Researcher: The target is 5-carboxymethyl-2-hydroxymuconate Delta-isomerase from Shewanella.

Target sequence: MPHVIIEYSQAVAQQVAEAELVKCAHQATEASGLFNPMAIKTRARAYEFFRLGAPEADDFVHITIRLLPGRTEEQKRALSQGVYDAIAAMVEASLSVEVLDLPLSYVKG

Starting nanobody, numbered sequentially along the chain: QVQLQESGGGLVQPGGSLRLSCAASGFTSSIRAERWYRQAPGEEREFVAFIMVDYDVTNYADSVKGRFTISRDNGKNTLYLQMNSLKPEDTAVYFCVATLLGGRKSWGQGTQVTVSS

Predicted complex (target, then binder):
Amino acid sequence: MPHVIIEYSQAVAQQVAEAELVKCAHQATEASGLFNPMAIKTRARAYEFFRLGAPEADDFVHITIRLLPGRTEEQKRALSQGVYDAIAAMVEASLSVEVLDLPLSYVKG
Amino acid sequence: QVQLQESGGGLVQPGGSLRLSCAASGFTSSIRAERWYRQAPGEEREFVAFIMVDYDVTNYADSVKGRFTISRDNGKNTLYLQMNSLKPEDTAVYFCVATLLGGRKSWGQGTQVTVSS
């Protein structure tokens, strides 16, 4: 763990290949220094249908990072900011990153 | 502030090669990513290639993939575009662009590439 989950409006793929978006988010998560690099899992999914409240934004990218509890608020803020800065350099979109501690349980094989 | 200076443009025959350079000066530690764009007369500006400074990420327009290679010398703060197998449709003014921390962009002035038989 962590799980890095990228949701994006489909037209973002016209700015950058999906594989590179995933690679960027993965490397930025790794660069945080908070995780064993071998434990990071990153995936992306396109949204064909969506609506944004902001009239100037045509596209979005939203990243959820799920991790085990125990990191400080400062570490989590640095993680989200680092991933945000990396992705903001790649794409023109309404961008947001959230970091979520596991709620109750996690089982891994 | 970041200033960008392109060089290496010129006249070349179809099938030939050119290497463009973009030297960055000023507050270069703020650079996070760089791109090449091109613009032919009467056309809209077109994305060509992208590279990140701190991550192993590149991206190319389909029209140049396999023929063009973007690279960066971080020690010299210089961006390159190696253009091989050039075609008449590659004729354009080529611009480098830096994206800075905070999202601001700095543009170069452009360098002309002409591919003519």
């Amino acid at each position: 763990m962590p799980h890095v989950i990228i949701e994006y409006s489909q037209a973002v793929a016209q700015q950058v290949a999906e594989a590179e978006l995933v690679k960027c988010a993965h490397q930025a998560t790794e660069a945080s220094g908070l995780f064993n690099p071998m434990a990071i899992k990153t995936r992306a999914r396109a949204y064909e249908f969506f609506r944004l409240g902001a009239p100037e934004a045509d596209d979005f990218v939203h990243i959820t990072i799920r991790l085990l509890p125990g990191r400080t608020e400062e570490q989590k803020r640095a993680l989200s900011q680092g991933v945000y800065d990396a992705i903001a350099a790649m794409v023109e979109a309404s961008l947001s990153v959230e970091v979520l501690d596991l709620p109750l349980s996690y089982v891994k094989g | 502030q970041v200033q960008l200076q392109e060089s290496g443009g010129g006249l070349v025959q179809p099938g030939g090669s050119l290497r463009l350079s973009c030297a960055a000066s000023g507050f270069t530690s703020s650079i996070r990513a760089e791109r090449w764009y091109r613009q032919a007369p009467g056309e809209e500006r077109e994305f060509v290639a992208f590279i990140m400074v701190d991550y192993d990420v590149t991206n190319y327009a389909d029209s140049v993939k396999g023929r063009f290679t973007i690279s960066r010398d971080n020690g010299k703060n210089t961006l390159y575009l190696q253009m091989n197998s050039l075609k008449p449709e590659d004729t354009a003014v080529y611009f480098c662009v830096a994206t800075l921390l905070g999202g601001r962009k700095s543009w170069g002035q452009g360098t002309q590439v002409t591919v003519s038989s």

Modeller: The structures and binding outcomes here are all computed predictions, not measurements.

Researcher: What does T58->I do in the nanobody's CDR2?

Modeller: Predicted binding is about the same. T58 only grazes the target's E20, while I58 makes a backbone hydrogen bond with it, a kind of bond that needs no particular side chain. Meanwhile the binder's N59 loses its hydrogen bond to the backbone of target Q15. The gain and loss may cancel, and the starting design remains the template for further mutations.

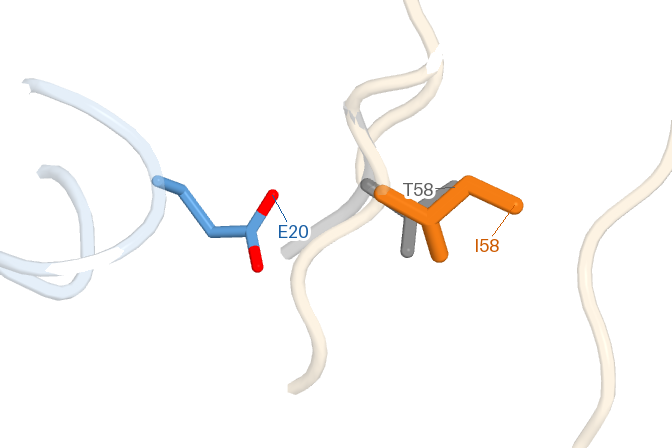
T58->I beside target E20, with the old side chain gray, the new one orange and the target's residues blue. Only one of the repeated predictions is pictured each time, with dashes for its possible hydrogen bonds; the text goes by what most predictions agree on, which may be fewer bonds.

Researcher: And G103->R, in CDR3?

Modeller: That candidate is predicted to bind better. Glycine makes no lasting contact, whereas arginine lies against the target's A88 and L95 and hydrogen-bonds to the backbone of A93. Its long carbon stem suits those nonpolar side chains, and its tip can donate hydrogen bonds. This new foothold appears to outweigh a lost contact between binder V57 and target M90. R103 joins the template.

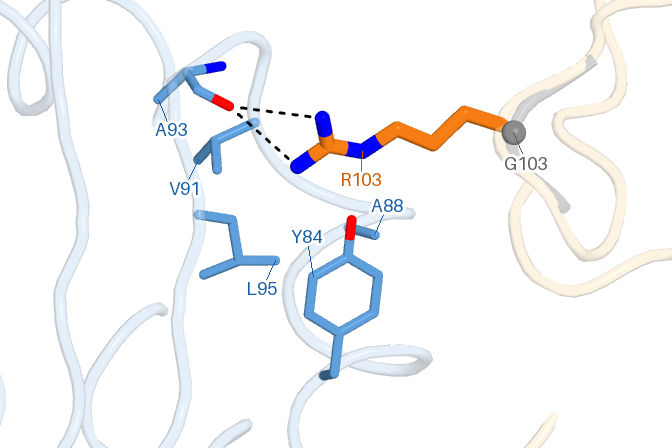
G103->R with target Y84, A88, V91, A93 and L95.

Researcher: What about D56->L + T58->K in CDR2, with T99->Y in CDR3?

Modeller: The predicted effect is strongly negative, and the nanobody can no longer be placed reliably. In the template, D56 forms a salt bridge with the target's K23, which leucine cannot do. Tyrosine also adds bulk where T99 meets target A89, and lysine replaces a threonine that hardly reaches target E20. Any of these could contribute, and none is kept.

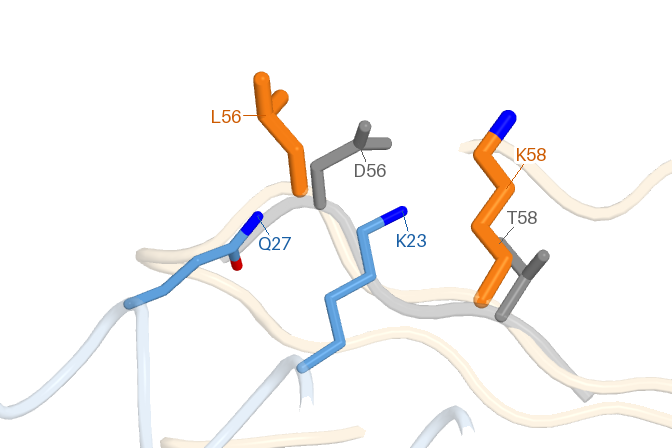
D56->L + T58->K with target K23 and Q27.

Researcher: How does N59->F fare in CDR2?

Modeller: It is favored by the calculation. Asparagine rests against the target's V16, while phenylalanine spreads over V16, A17 and E20, where a loop meets a helix. The neighboring binder residue T58 also gains a backbone hydrogen bond to E20. A broad nonpolar ring probably covers this patch better than a small amide does. The template now carries F59 and R103.

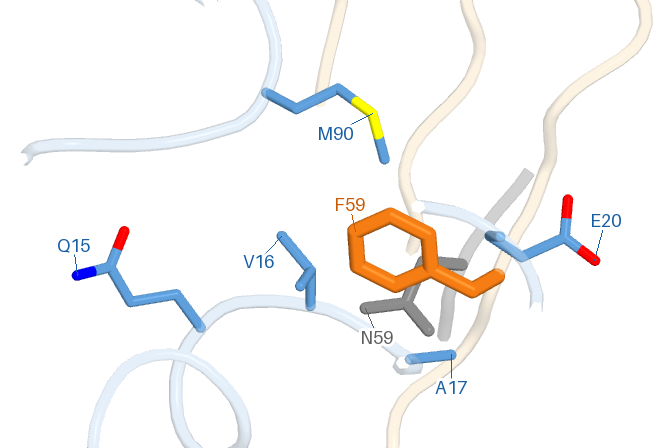
N59->F with target Q15, V16, A17, E20 and M90.

Researcher: Suppose CDR2 takes M52->W + Y55->T + F59->V.

Modeller: It is predicted to bind far worse, with no dependable arrangement of the complex. The binder's M52 normally fits against target C24, A86 and M90, where a rigid tryptophan may be too large. The other mutations remove the rings covering target Q27, A28 and A86 on one side and V16, A17 and E20 on the other. Crowding and lost coverage are both plausible, so I cannot single one out. The template stays.

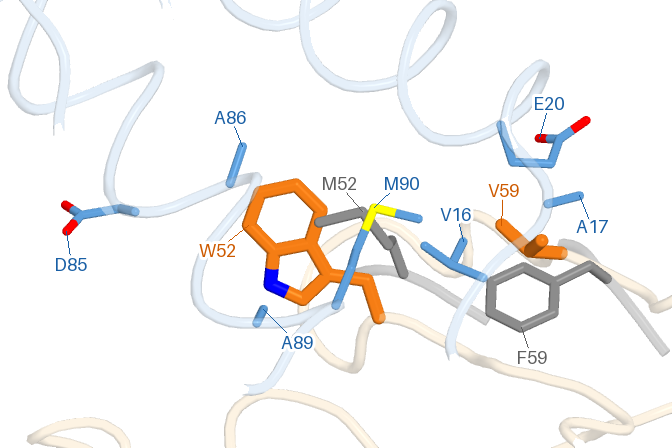
F59->V + M52->W with target V16, A17, E20, D85, A86, A89 and M90.

Researcher: What happens with S30->D in CDR1, together with Y55->F + F59->N?

Modeller: The calculation disfavors it. Binder position 30 has no stable contact with either side chain, and F55 touches the same target residues as tyrosine: Q27, A28 and A86. The visible difference is at 59, where asparagine keeps target V16 and bonds to the Q15 backbone but gives up A17 and E20. That makes it the likeliest cause, though this candidate does not isolate it. Nothing carries forward.

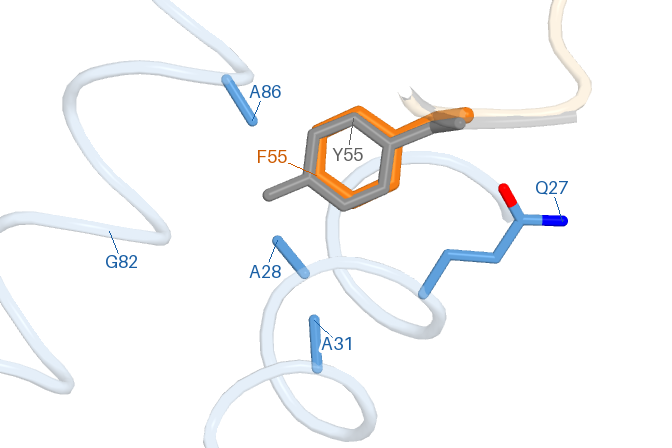
Y55->F with target Q27, A28, A31, G82 and A86.

Researcher: And D56->E + V57->L + F59->S, all in CDR2?

Modeller: The predicted effect is large and negative. Glutamate keeps the charge, yet only brushes the target's K23, losing aspartate's salt bridge and the backbone hydrogen bonds to K23 and Q27. L57 contacts target K23 and C24 instead of E20 and C24, and S59 scarcely reaches A17 and E20. The binder's T58 loses its bond to E20 too. Binder R103 gains a bond to the backbone of target V91, but that apparently cannot offset a looser CDR2. The template is unchanged.

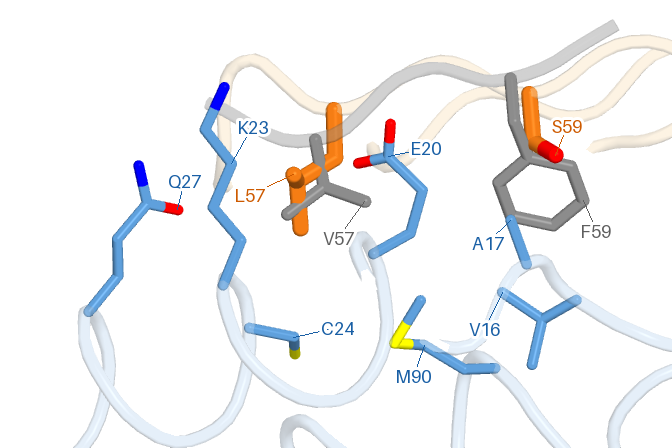
V57->L + F59->S with target V16, A17, E20, K23, C24, Q27 and M90.

Researcher: How about Y55->N + D56->E + R103->T?

Modeller: This one is heavily disfavored by the calculation, which finds no convincing way to dock it. Asparagine removes the ring over target Q27, A28 and A86, and glutamate lengthens the acid that pairs with K23. Threonine is probably too short to reach target A88 and A93 as arginine does. With both CDR2 and CDR3 altered, the blame cannot be divided. The candidate is dropped.

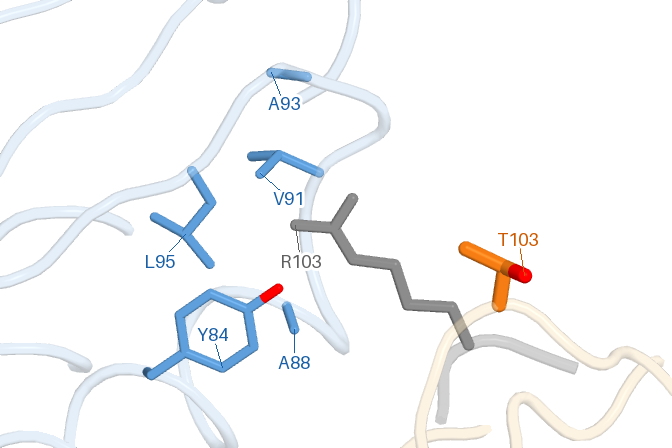
R103->T with target Y84, A88, V91, A93 and L95, the variant overlaid on the template's pose.

Researcher: What do A33->L + R35->I in CDR1 and V57->K in CDR2 give?

Modeller: Predicted binding is much worse, and the complex is too uncertain to read new contacts from. The binder's R35 hydrogen-bonds to the backbone of target A89 and M90, which an isoleucine side chain cannot do. Leucine may crowd A89 where the small A33 fits, and lysine puts a charge where V57 lies against target E20 and C24. These are possibilities only, and the template stands.

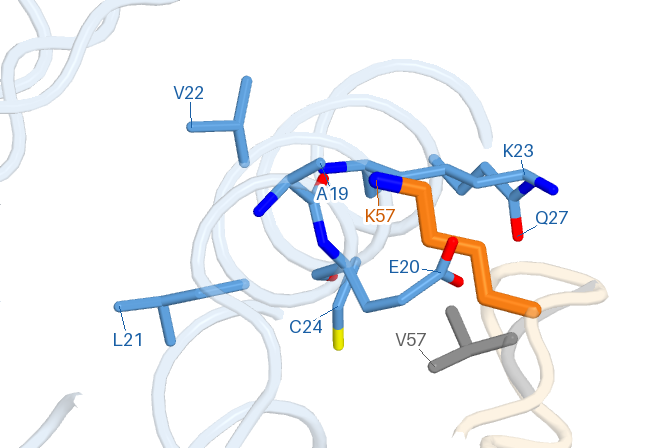
V57->K with target A19, E20, L21, V22, K23, C24 and Q27, the variant overlaid on the template's pose.

Researcher: What about R32->I + Y55->F + T99->N, one in each CDR?

Modeller: The predicted effect is positive. I32 and N99 both settle against the target's A89, which their predecessors only skim in the template. F55 keeps target Q27, A28 and A86 and adds A31. Binder R103 gains a hydrogen bond to the backbone of target V91, while binder M52 loses touch with M90. A closer fit around the small, nonpolar A89 is a reasonable explanation, but the credit belongs to the set. All three enter the template.

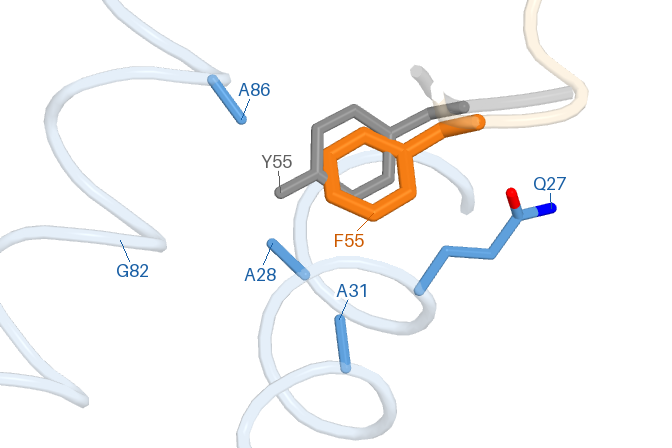
Y55->F with target Q27, A28, A31, G82 and A86.

Researcher: What does F59->N do alone on this template?

Modeller: It is predicted to bind worse. F59 here covers the target's V16, A17, E20 and M90. Asparagine stays against V16 and hydrogen-bonds to the backbone of Q15 and A17, while binder V57 picks up M90. Those bonds seem to be worth less than the ring's coverage, perhaps because exposed polar groups can bond just as well to water. F59 stays.

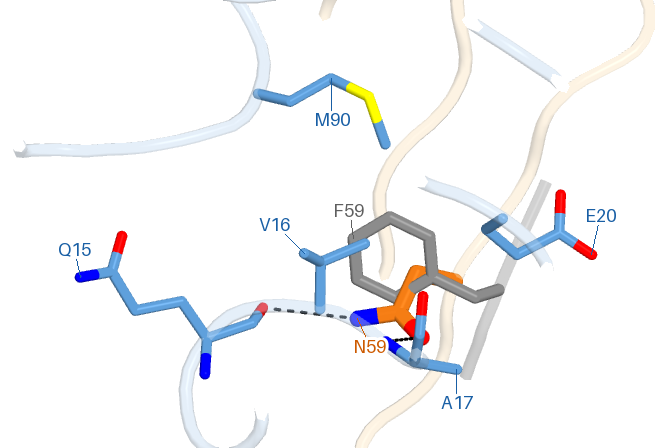
F59->N with target Q15, V16, A17, E20 and M90.

Researcher: And F59->V?

Modeller: That is strongly disfavored by the calculation. Valine retains only the contact with target E20, and the binder's T58 loses its backbone hydrogen bond to that residue. Being nonpolar is apparently not enough. Valine has neither phenylalanine's reach nor asparagine's hydrogen bonds, which may be why it suffers the larger loss. The template keeps its phenylalanine.

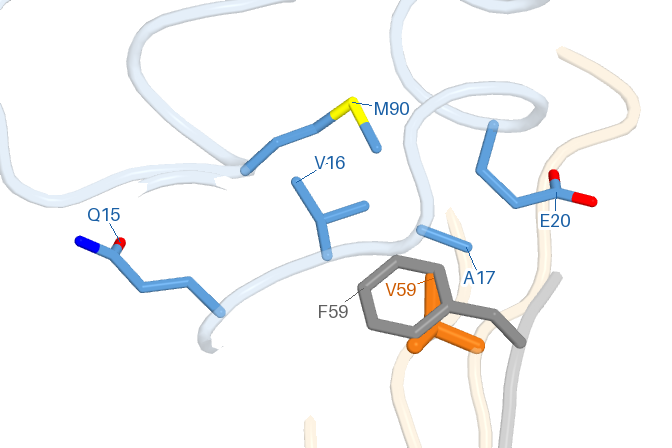
F59->V with target Q15, V16, A17, E20 and M90.

Researcher: What is the effect of M52->K in CDR2?

Modeller: The predicted effect is sharply negative, with no trustworthy placement of the nanobody. Methionine sits against the target's C24 and A86, nonpolar residues on separate helices. Lysine is similarly long and flexible, but would bring a charge between them, which is probably costly. M52 remains.

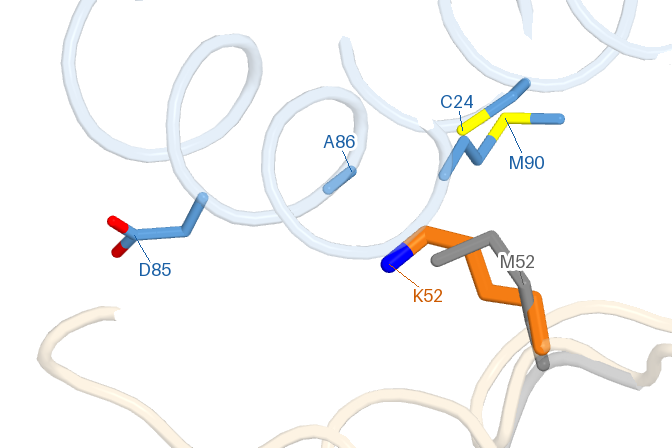
M52->K with target C24, D85, A86 and M90, the variant overlaid on the template's pose.

Researcher: How does F55->Y compare by itself?

Modeller: The calculation is essentially neutral. Both rings lie against target Q27, A28, A31 and A86, and with tyrosine the binder's M52 regains target M90. The hydroxyl seems to matter little. That suggests the earlier three-mutation gain owes more to I32, N99 or both than to F55. The template keeps F55.

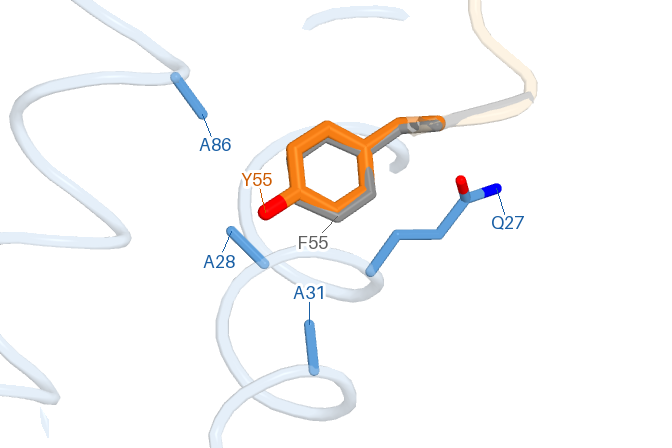
F55->Y with target Q27, A28, A31 and A86.

Researcher: And M52->V?

Modeller: It is predicted to bind far worse, and no credible complex emerges. Valine is uncharged, but it is short and branches close to the backbone, so it may fail to span target C24 and A86. Taken with the lysine result, this suggests the site needs both reach and nonpolar character. Methionine offers both and is retained.

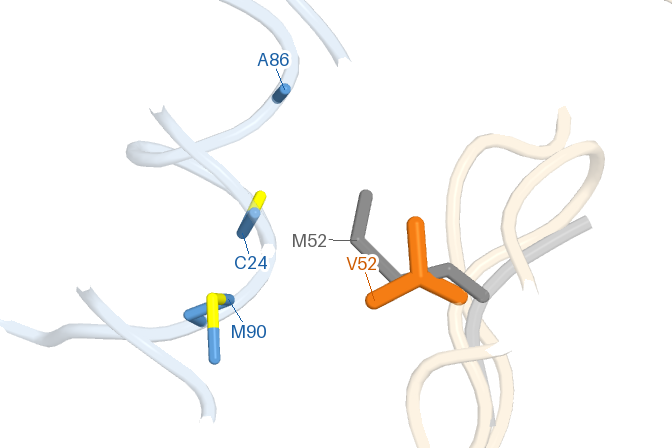
M52->V with target C24, A86 and M90, the variant overlaid on the template's pose.

Researcher: What happens with R35->L in CDR1?

Modeller: The calculation strongly disfavors it and leaves the nanobody's position unresolved. Arginine hydrogen-bonds to the backbone of target A89 and M90, at the end of a helix. Backbone carbonyls at such an end typically lack partners within the helix and welcome a positively charged donor. Leucine has nothing to offer them, which probably explains the loss. R35 stays.

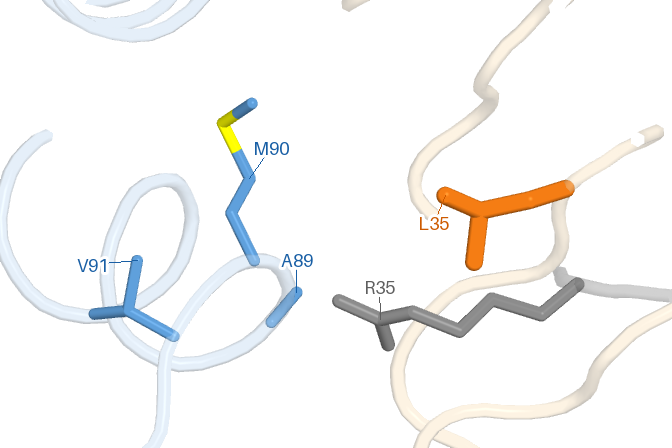
R35->L with target A89, M90 and V91.

Researcher: And R35->K?

Modeller: Here the predicted effect is also strongly negative. Lysine makes only glancing contact with target A89, and both hydrogen bonds disappear. The binder's F59 loses target A17, although binder M52 gains M90. Charge alone therefore seems insufficient: arginine's longer reach and flat tip, with several donors, may be what lets it hold both backbone groups. The template is unchanged.

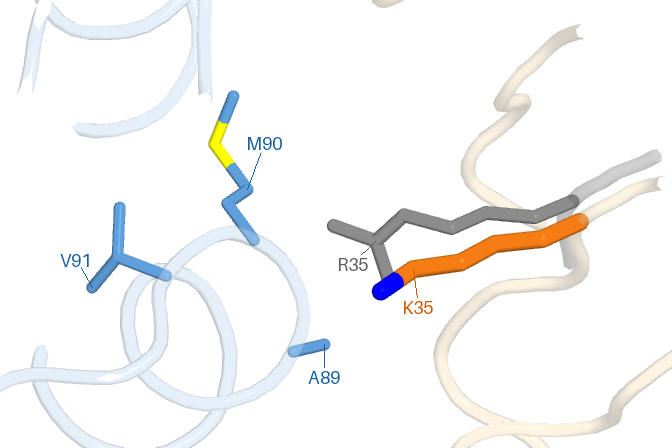
R35->K with target A89, M90 and V91.

Researcher: What about F55->Y + F59->N + R103->G?

Modeller: That candidate is predicted to bind much worse. Y55 keeps the same contacts, but N59 retreats to target V16 and a bond with the Q15 backbone. G103 abandons target A88 and the backbone bonds to V91 and A93. Binder I32 gains target D85 and binder V57 gains M90, without making up the difference. Since F55->Y alone is neutral and F59->N alone costs less, losing the arginine probably deepens the drop. None is adopted.

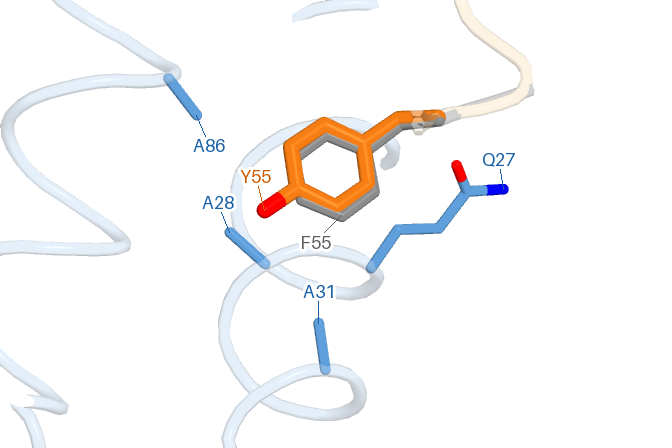
F55->Y with target Q27, A28, A31 and A86.

Researcher: And I32->R + F55->Y + N99->I?

Modeller: It is disfavored by a wide margin in the calculation. R32 makes only marginal contact with target A89, though I99 still rests against it. Y55 loses target A31, and binder T58 loses its backbone bond to E20. These modest shifts do not fully explain so large a drop. The neutral result for F55->Y alone points toward positions 32 and 99, without separating them. The template stays.

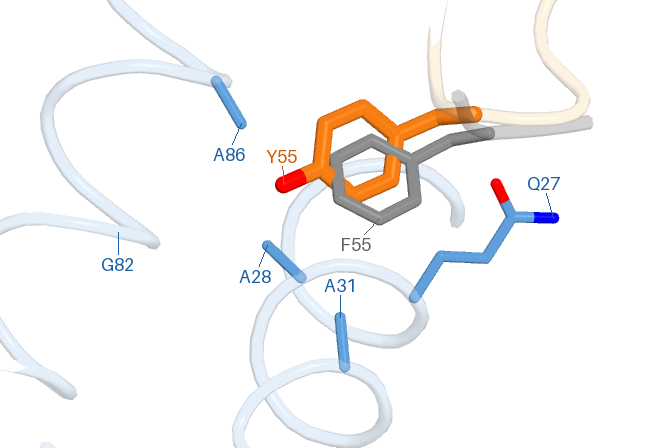
F55->Y with target Q27, A28, A31, G82 and A86.

Researcher: Which design comes out best overall?

Modeller: The template carrying R32->I + Y55->F + N59->F + T99->N + G103->R. It is predicted to bind far better than the starting nanobody, and its interface is modelled with confidence.

Its sequence is: QVQLQESGGGLVQPGGSLRLSCAASGFTSSIIAERWYRQAPGEEREFVAFIMVDFDVTFYADSVKGRFTISRDNGKNTLYLQMNSLKPEDTAVYFCVANLLGRRKSWGQGTQVTVSS

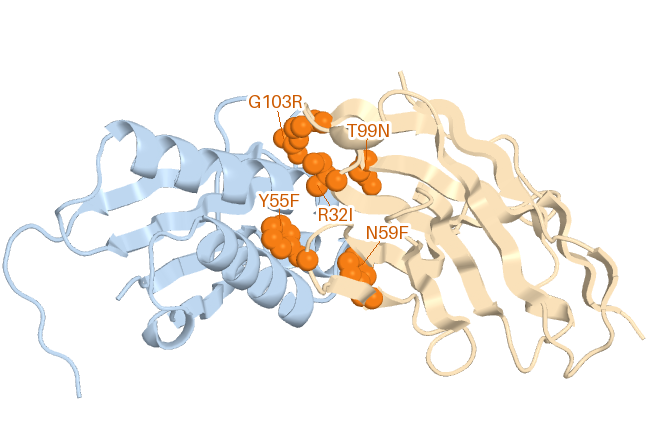
The whole final complex, with the target pale blue, the binder pale orange and side chains that differ from the start as orange spheres.

Researcher: So what does this target want from a binder?

Modeller: The predictions favor nonpolar coverage of its alanine-rich helices, secured by well-placed polar contacts. Single mutations give the clearest evidence. They favor arginine at binder position 35 for the backbone of target A89 and M90, and methionine at 52 against C24 and A86. They also favor a broad ring at 59 over target V16, A17, E20 and M90, and arginine at 103 reaching A88 and the backbone of V91 and A93. At 55, phenylalanine and tyrosine serve about equally.

The binder's I32 and N99, both against target A89, are supported only in combination, as is D56, which pairs with target K23. Binder F50, L101 and K105 also contribute contacts, with target A89 and M90, D85, and E92 respectively, but no candidate varies them.

The predictions argue against shrinking the ring at 59, putting a charged or short side chain at 52, or replacing R35, even with lysine. At these positions, reach and shape appear to matter as much as general chemical character.